User: The target is a DinB-like domain-containing protein from Ktedonobacter, possibly just one domain of it.
Target sequence: MFDTTRKEYLLSLIQSEHARLEALLQPLSQQQMLQSGVAGSWSIKDILAHLTWWEQAMISEIVHGIELDPGLQGEPWSTERANALTVEAKRSTPLAAILSEFTNSYSQIVNMLESLEEKDLASAELFEHLANNTGRHYAEHRQMIESWLSL
Starting minibinder: MREFTEKEKRYIRFYARLIIYALAGIPLNPDAAFFRRLNDLAERVADAAADGDPERVEAIVAEIESDESIPPENRASMARHLRALAEEVGQ

Predicted starting complex, target first:
């Protein structure tokens, strides 16, 4: 008899969403990936840098004990500023490097999730934080890219 | 001299830390020494900004501008955003 653990849920979610996102991106040209306007003013390149940043922030919080979210969640203007900075940090980084960083960051998140114990995931707050900053975050931006491609 | 509410201090600290972590160009697979350095910068600048002390923020900006472990364009972006924050908190 198997119960789906929180760890198994998080891993299954990010792995399936990563595969779906990669499949969506595979046929795109460099020009398509650099075109602005996919999410607000952002390109697909910007979205990938943004996803990578939040994954690295999550790793920093869990592995290195860095407090990046002081409880201002739900204040739209502060979230907007945070997201803008994540894209600005990588604006001059070449697309090839962004793609490599995205793939490498995904691997790091999977490794981190695999190292967590179920007792660490007993906190609903931590579980939701992980889900929202990993697999659900991939799904959100995958859907934005899909919508943009259907125009 | 400006005094902030506790909610304002929490936002100021969050934004100051975010400037450090978002703009420093965190490498993939960073080592513990790199994170200790970023944590030290982040906490000190967050404290300075939340205290409404633009001179302390500027001192930390000078440290960042001389930190060769941070790429030059990243140093410039961090300095620009931190100086804007210093102006905001110092009025």
């Amino acid at each position: 008899m198997f119960d789906t653990t929180r760890k198994e849920y998080l891993l299954s979610l990010i792995q399936s969403e990563h595969a779906r996102l990669e499949a969506l991106l595979q046929p795109l040209s460099q020009q398509q990936m650099l075109q602005s306007g996919v999410a607000g003013s952002w390109s697909i390149k910007d979205i990938l840098a943004h996803l990578t940043w939040w994954e690295q922030a999550m790793i920093s919080e869990i592995v290195h004990g860095i407090e990046l979210d002081p409880g201002l969640q739900g204040e739209p203007w502060s979230t907007e500023r945070a997201n803008a900075l994540t894209v600005e940090a990588k604006r001059s980084t070449p697309l090839a490097a962004i793609l490599s960083e995205f793939t490498n960051s995904y691997s790091q998140i999977v490794n981190m999730l695999e190292s967590l114990e179920e007792k660490d995931l007993a906190s609903a707050e931590l579980f939701e934080h992980l889900a929202n900053n990993t697999g659900r975050h991939y799904a959100e931006h995958r859907q934005m890219i899909e919508s943009w491609l259907s125009l | 001299m400006r005094e902030f509410t506790e909610k304002e201090k929490r936002y100021i600290r969050f934004y100051a830390r975010l400037i450090i972590y978002a703009l420093a160009g965190i490498p993939l697979n960073p080592d513990a020494a790199f994170f200790r350095r970023l944590n030290d910068l982040a906490e000190r600048v967050a404290d300075a900004a939340a205290d409404g002390d633009p001179e302390r923020v500027e001192a930390i900006v000078a440290e960042i501008e001389s930190d060769e472990s941070i790429p030059p364009e990243n140093r410039a972006s961090m300095a620009r955003h931190l100086r804007a924050l210093a102006e905001e908190v110092g009025q």
Nobody has measured binding here: the structures and the effects discussed are all computed by structure prediction. Trial 1 makes two substitutions in the binder's first helix, R10H and Y15W. What happens?

Reply: The pair is predicted to destabilize the complex, so the starting design remains the baseline. There, the binder's Tyr15 rests against the target's Arg81 and Leu85, while Arg10 only grazes Gly71 and Leu72. With His10 and Trp15, the model no longer places the binder reliably, so there are no new contacts to reason from. The two changes can't be separated either.

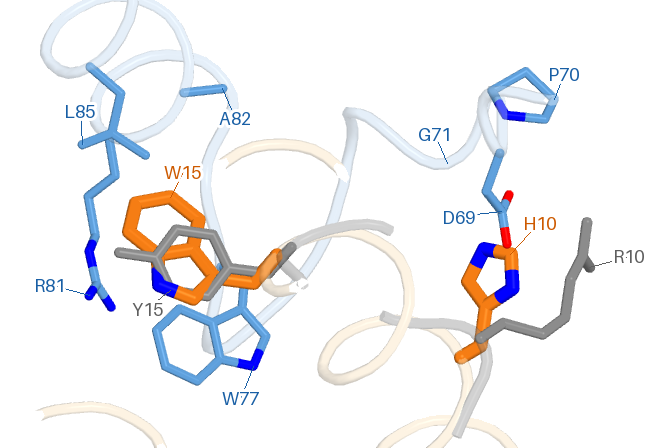
Trial 1, Y15W and R10H near the target's Arg81, Leu85 and Gly71, with the old side chains gray, the new ones orange and the target's residues blue. The close-ups each come from a single predicted structure, whose polar contacts are dashed; the text counts only contacts that most of the models share.

User: Trial 2 goes to the loop after helix 1, with L28N. How does that turn out?

Reply: L28N is predicted to be damaging, and it isn't kept. In the baseline, Leu28 sits against the target's Gln56, Asn104 and Ser105. Asn is similar in size but polar, so lost greasy contact is a plausible reason. That remains a guess, because the variant again has no trustworthy placement.

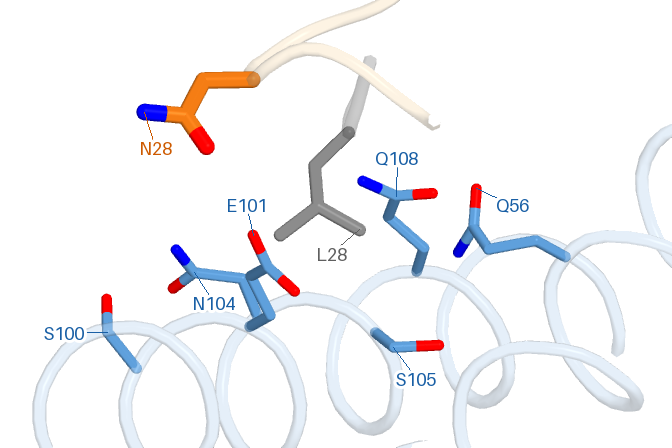
Trial 2, L28N laid onto the earlier design's pose, near the target's Gln56, Asn104 and Ser105.

User: Trial 3 returns to position 15 with a single substitution, Y15Q. Does an amide suit the spot?

Reply: Yes, by a wide margin: Y15Q is predicted to stabilize the complex strongly, and it joins the baseline. Tyr15 packed against Arg81 and Leu85; Gln15 instead hydrogen-bonds to Arg81. A likely reason is that a neutral, polar side chain can satisfy the target's arginine without an aromatic ring's bulk. There are knock-on changes: Tyr11 gives up its contacts with Arg81, Ile26 now meets Gln56, and Asn74's side chain bonds to the backbone of Ala89.

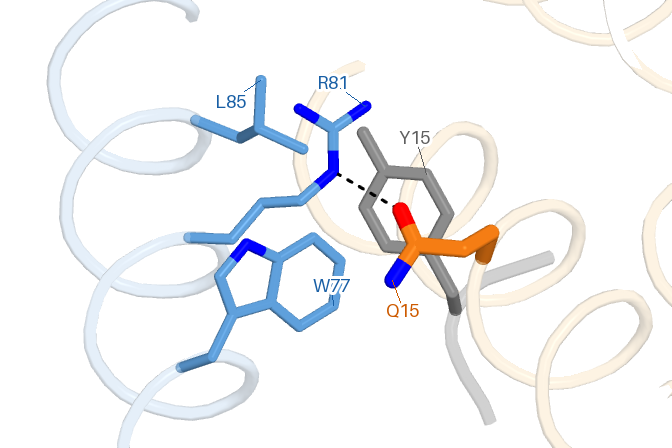
Trial 3, Y15Q beside the target's Arg81, Leu85 and Trp77.

User: Trial 4 pairs F35Q in helix 2 with R80Y in helix 4. What do they do to the new baseline?

Reply: Together they are predicted to be severely damaging, and neither is carried forward. Phe35 lies against the target's Ser60 and His64, whereas Gln35 touches only Ile66. Arg80 forms a salt bridge with the target's Glu88, which an uncharged Tyr80 cannot do, and the tyrosine finds no steady partner. Both losses could matter, and the trial doesn't show which weighs more.

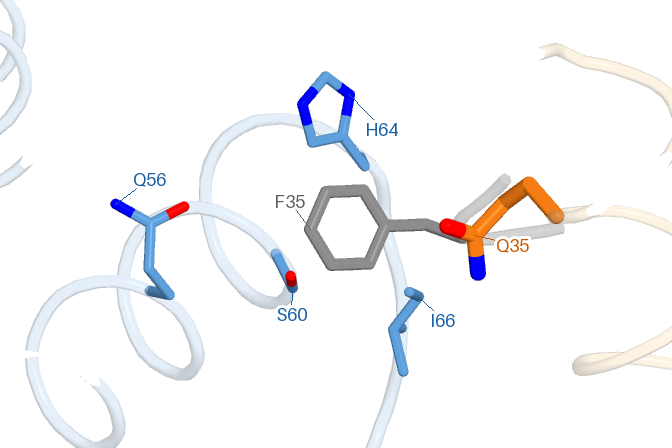
Trial 4, F35Q beside the target's Ser60, His64 and Ile66.

User: Trial 5 tries I26S in the loop and N74L in helix 4. Are they tolerated?

Reply: No, the pair is predicted to destabilize the complex by a large amount, and the baseline stands. Ile26 packs on the target's Gln56, which the small Ser26 hardly reaches. Asn74 loses its hydrogen bond to the backbone of Ala89, since leucine's side chain can't form one. The whole binder also shifts, and Leu23 leaves Glu88 and Ala89, so the damage can't be pinned on either substitution.

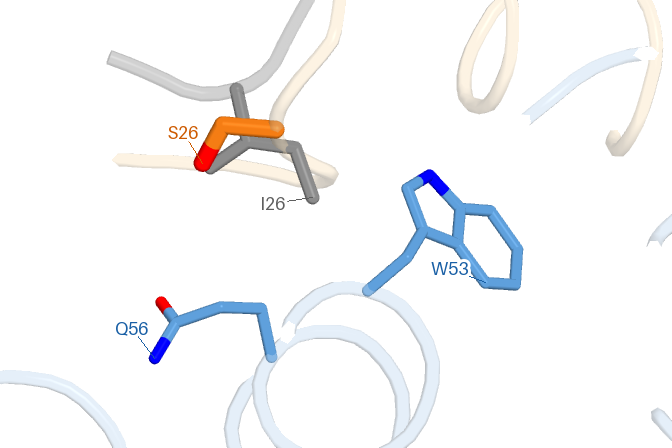
Trial 5, I26S near the target's Trp53 and Gln56.

User: Trial 6 changes two tyrosines in helix 1: Y11W and Y21R. What is the effect?

Reply: The two are predicted to be advantageous together, and both enter the baseline. Their own contacts hardly change. Trp11 still stacks against the target's Trp77, as Tyr11 did. Arg21 still covers Leu68, and its backbone keeps the hydrogen bond to Trp53. Leu28 gains contact with Ser100. These contacts don't clearly explain the gain, nor which substitution brings it.

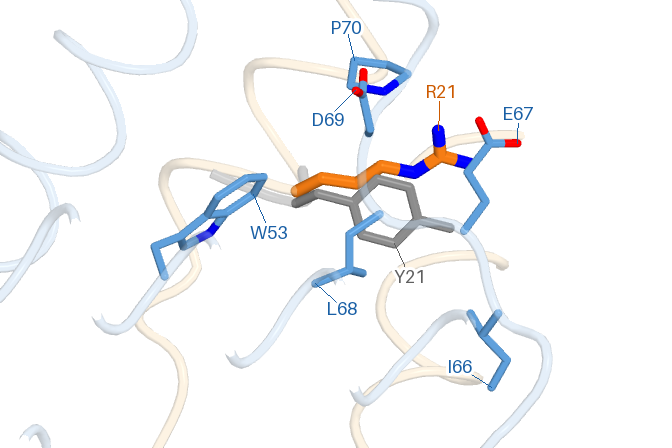
Trial 6, Y21R near the target's Trp53, Leu68 and Asp69.

User: Trial 7 combines R10Q in helix 1 with A32Y at the start of helix 2. Do they help or hurt?

Reply: They help: the pair is predicted to stabilize the complex further, and both are kept. Ala32 touches the target's His64, and the larger Tyr32 reaches Ile66 as well. Position 10 has no steady target contact before or after. The added aromatic surface at 32 is therefore the more visible change, though R10Q might contribute in a way the contacts don't show.

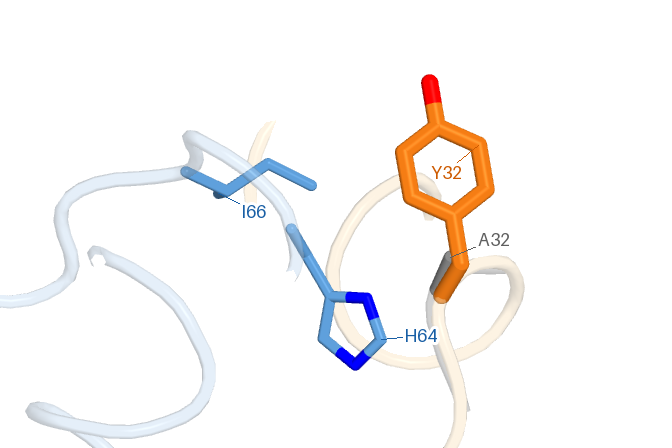
Trial 7, A32Y beside the target's His64 and Ile66.

User: Trial 8 is N39V, further along helix 2. Does a greasy side chain change anything?

Reply: Essentially nothing: N39V is predicted to be tolerated, with no real gain, so the baseline keeps Asn39. Both side chains rest on the target's Ile66. Valine is the more natural partner for isoleucine, yet the swap doesn't pay off here, perhaps because the contact is small in either case.

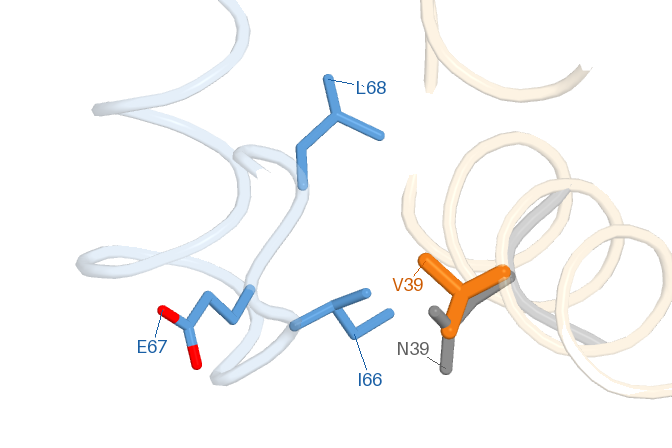
Trial 8, N39V beside the target's Ile66, Glu67 and Leu68.

User: Trial 9 makes Y32M and F35W, both in helix 2. How do these fare?

Reply: This pair is predicted to be damaging, and the baseline is unchanged. Met32 keeps His64 but loses Ile66. Trp35 picks up Gln56 and also loses Ile66, while holding on to Ser60, His64 and Leu68. Reduced cover over Ile66 is a reasonable suspect, but the two substitutions share it.

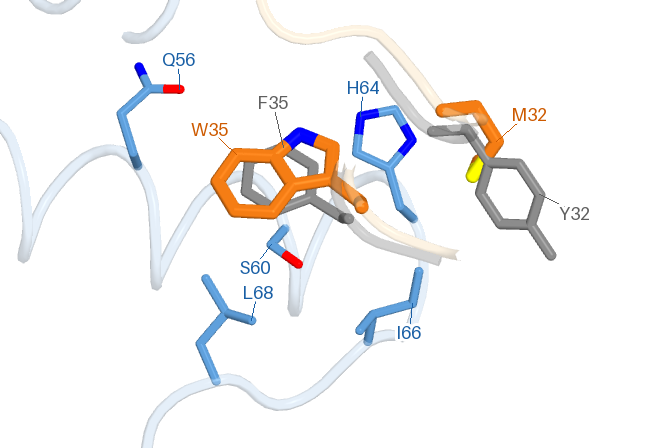
Trial 9, F35W and Y32M near the target's His64, Ile66 and Gln56.

User: Trial 10 puts F14Y in helix 1 together with I26N in the loop. What follows?

Reply: The complex is predicted to be strongly destabilized, and both changes are dropped. Tyr14 does gain hydrogen bonds, to Asp69 and to the backbone of Ser78, but it gives up packing on Pro70 and Trp77. Asn26 keeps Trp53 while losing Gln56 and its backbone hydrogen bond to Lys90. New polar contacts evidently don't make up for the combined losses.

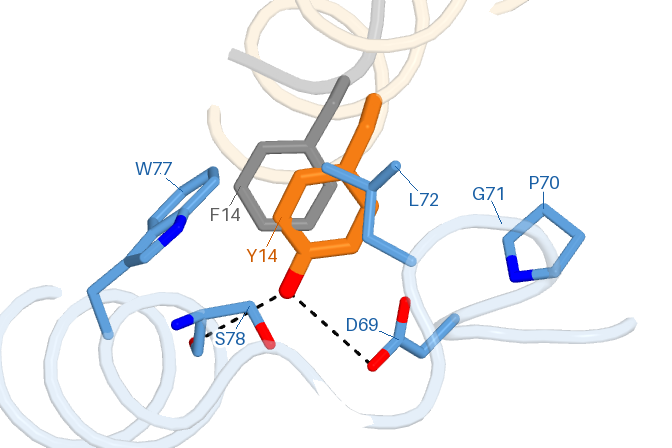
Trial 10, F14Y near the target's Asp69, Leu72, Trp77 and Ser78.

User: Trial 11 is G25F, alone, where helix 1 gives way to the loop. Is there room for a ring?

Reply: Apparently not: G25F is predicted to be highly damaging, and Gly25 stays. Glycine only brushes Ala89 and Lys90. Phe25 makes no firm contact either, just skimming Lys90, Thr93 and Glu101, while Leu28 loses Ser100 and His81 loses its packing on Glu88. The likeliest reading is that the bulk disturbs its neighbours and earns nothing in return.

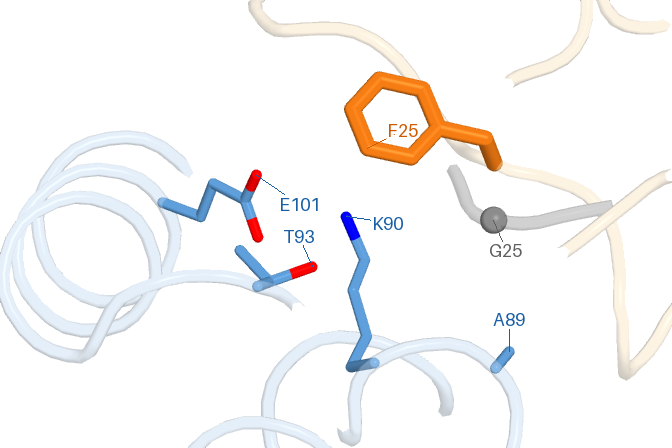
Trial 11, G25F near the target's Lys90, Thr93 and Glu101.

User: Trial 12 pairs I19V in helix 1 with I26E in the loop. What is the verdict?

Reply: It is predicted to be very damaging, and the baseline holds. Position 19 only grazes Arg81 and Leu85 with either side chain. Glu26, by contrast, loses Trp53, Gln56 and the backbone hydrogen bond to Lys90. That points towards I26E, where a charged group replaces a greasy one, though the trial doesn't isolate it.

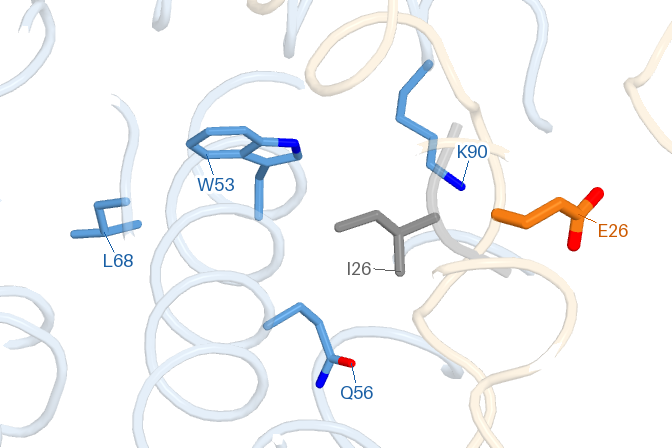
Trial 12, I26E near the target's Trp53, Gln56 and Lys90.

User: Trial 13 brings in two tyrosines, R21Y in helix 1 and L28Y in the loop. Do they earn their place?

Reply: They don't; the pair is predicted to destabilize the complex, and the baseline keeps Arg21 and Leu28. Oddly, the contacts look no poorer. Tyr21 keeps Leu68 and adds Asp69 and Pro70, and Tyr28 still meets Ser100, Glu101 and Asn104. The contacts leave this result unexplained.

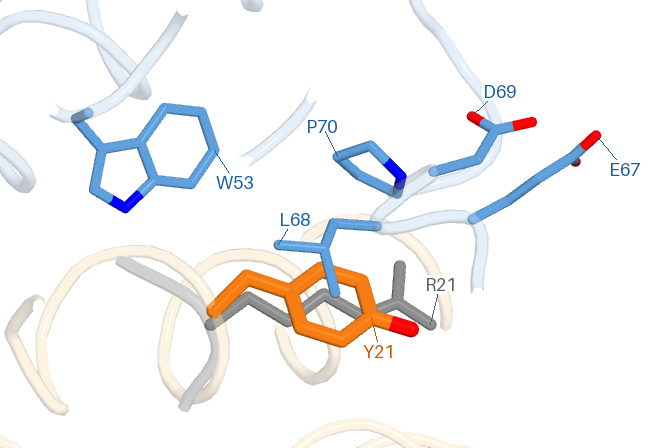
Trial 13, R21Y near the target's Trp53, Leu68, Asp69 and Pro70.

User: Trial 14 stays in helix 1 with Q15R and A22I. What do they do?

Reply: They are predicted to be severely damaging together, and neither is adopted. Arg15 replaces a hydrogen bond to the target's Arg81 with a second positive charge beside it, a probable source of repulsion. Ile22 touches more of the target than Ala22, adding Trp53 and Ala82 to Leu85 and Thr86, but the backbone hydrogen bonds from positions 21 and 26 disappear.

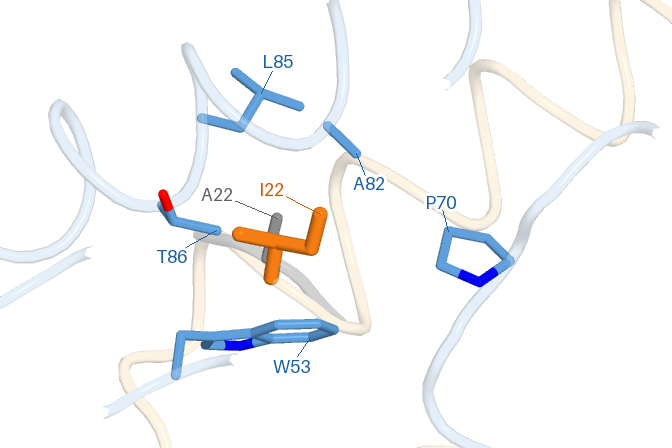
Trial 14, A22I near the target's Trp53, Ala82, Leu85 and Thr86.

User: Trial 15 combines R21W in helix 1 with F35E in helix 2. Is either welcome?

Reply: Not as a pair: they are predicted to destabilize the complex greatly, and the baseline stays put. Trp21 keeps Leu68 and adds Ile66. Glu35 hydrogen-bonds to Ser60 and His64 but no longer covers Leu68. A charged side chain probably suits this largely greasy contact poorly, although R21W may share the blame.

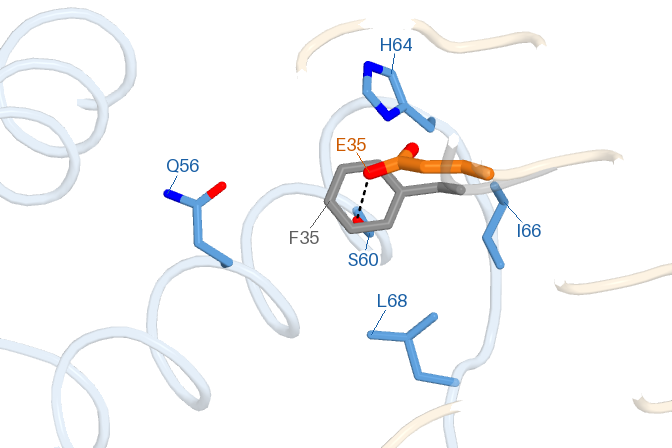
Trial 15, F35E near the target's Ser60, His64, Ile66 and Leu68.

User: Trial 16 is the subtle L23I in helix 1. Can so small a change matter?

Reply: It can: L23I alone is predicted to be strongly damaging, and Leu23 is retained. Leucine packs on the target's Leu85, Glu88 and Ala89; isoleucine keeps only Ala89. Size and greasiness are nearly identical, so the difference in shape is the likely cause.

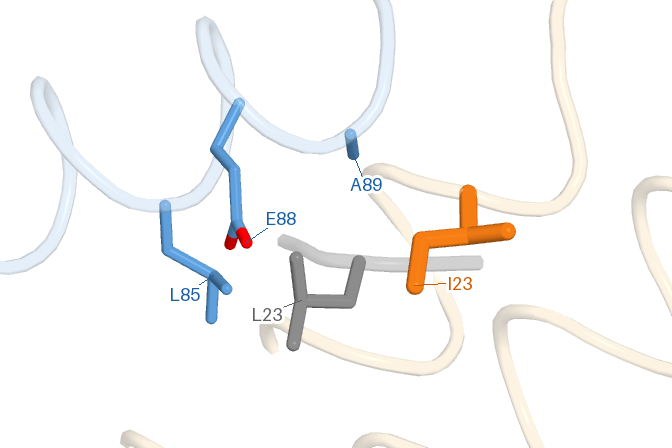
Trial 16, L23I beside the target's Leu85, Glu88 and Ala89.

User: Which design stands at the end?

Reply: The baseline from trial 7, carrying Y15Q, Y11W, Y21R, R10Q and A32Y, is predicted to be far better than the start.
Final sequence: MREFTEKEKQWIRFQARLIIRALAGIPLNPDYAFFRRLNDLAERVADAAADGDPERVEAIVAEIESDESIPPENRASMARHLRALAEEVGQ

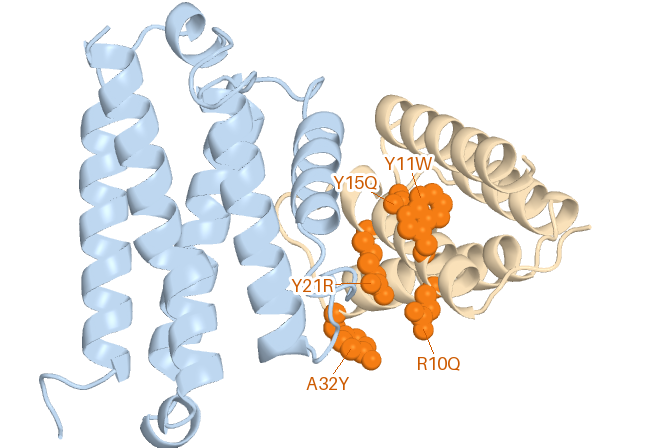
The whole final complex, target pale blue and binder pale orange, with the side chains that differ from the start as orange spheres.

User: What, then, does this target want from a binder?

Reply: The predictions favor a greasy helix 1 with one well-chosen polar residue. Trp11 and Phe14 meet the target's Trp77, Leu18 and Leu23 cover Leu85, and position 23 wants leucine's exact shape. Position 15, facing Arg81, wants a neutral hydrogen-bonding side chain such as Gln; Trp and Arg both appear in losing pairs there. Arg21 looks favorable, but it was only ever changed alongside something else.

In the loop, Gly25 should stay small. Ile26 should stay greasy: Ser, Asn and Glu each feature in a heavily damaging pair. Leu28 is better than Asn, and probably better than Tyr. In helix 2, the predictions favor aromatic Tyr32 and Phe35 over His64 and Ile66, with Gln, Trp and Glu at 35 all in losing pairs. Position 39 is forgiving, at least towards Val.

Helix 4 supplies polar contacts: Arg80, His81 and Ser77 to the target's Glu88, and Asn74 to the backbone of Ala89. Removing Arg80's charge or Asn74's amide coincides with large losses, though never in isolation. Above all, avoid extra positive charge near Arg81, bulk at Gly25, and polar replacements in the greasy contacts, even when they form new hydrogen bonds.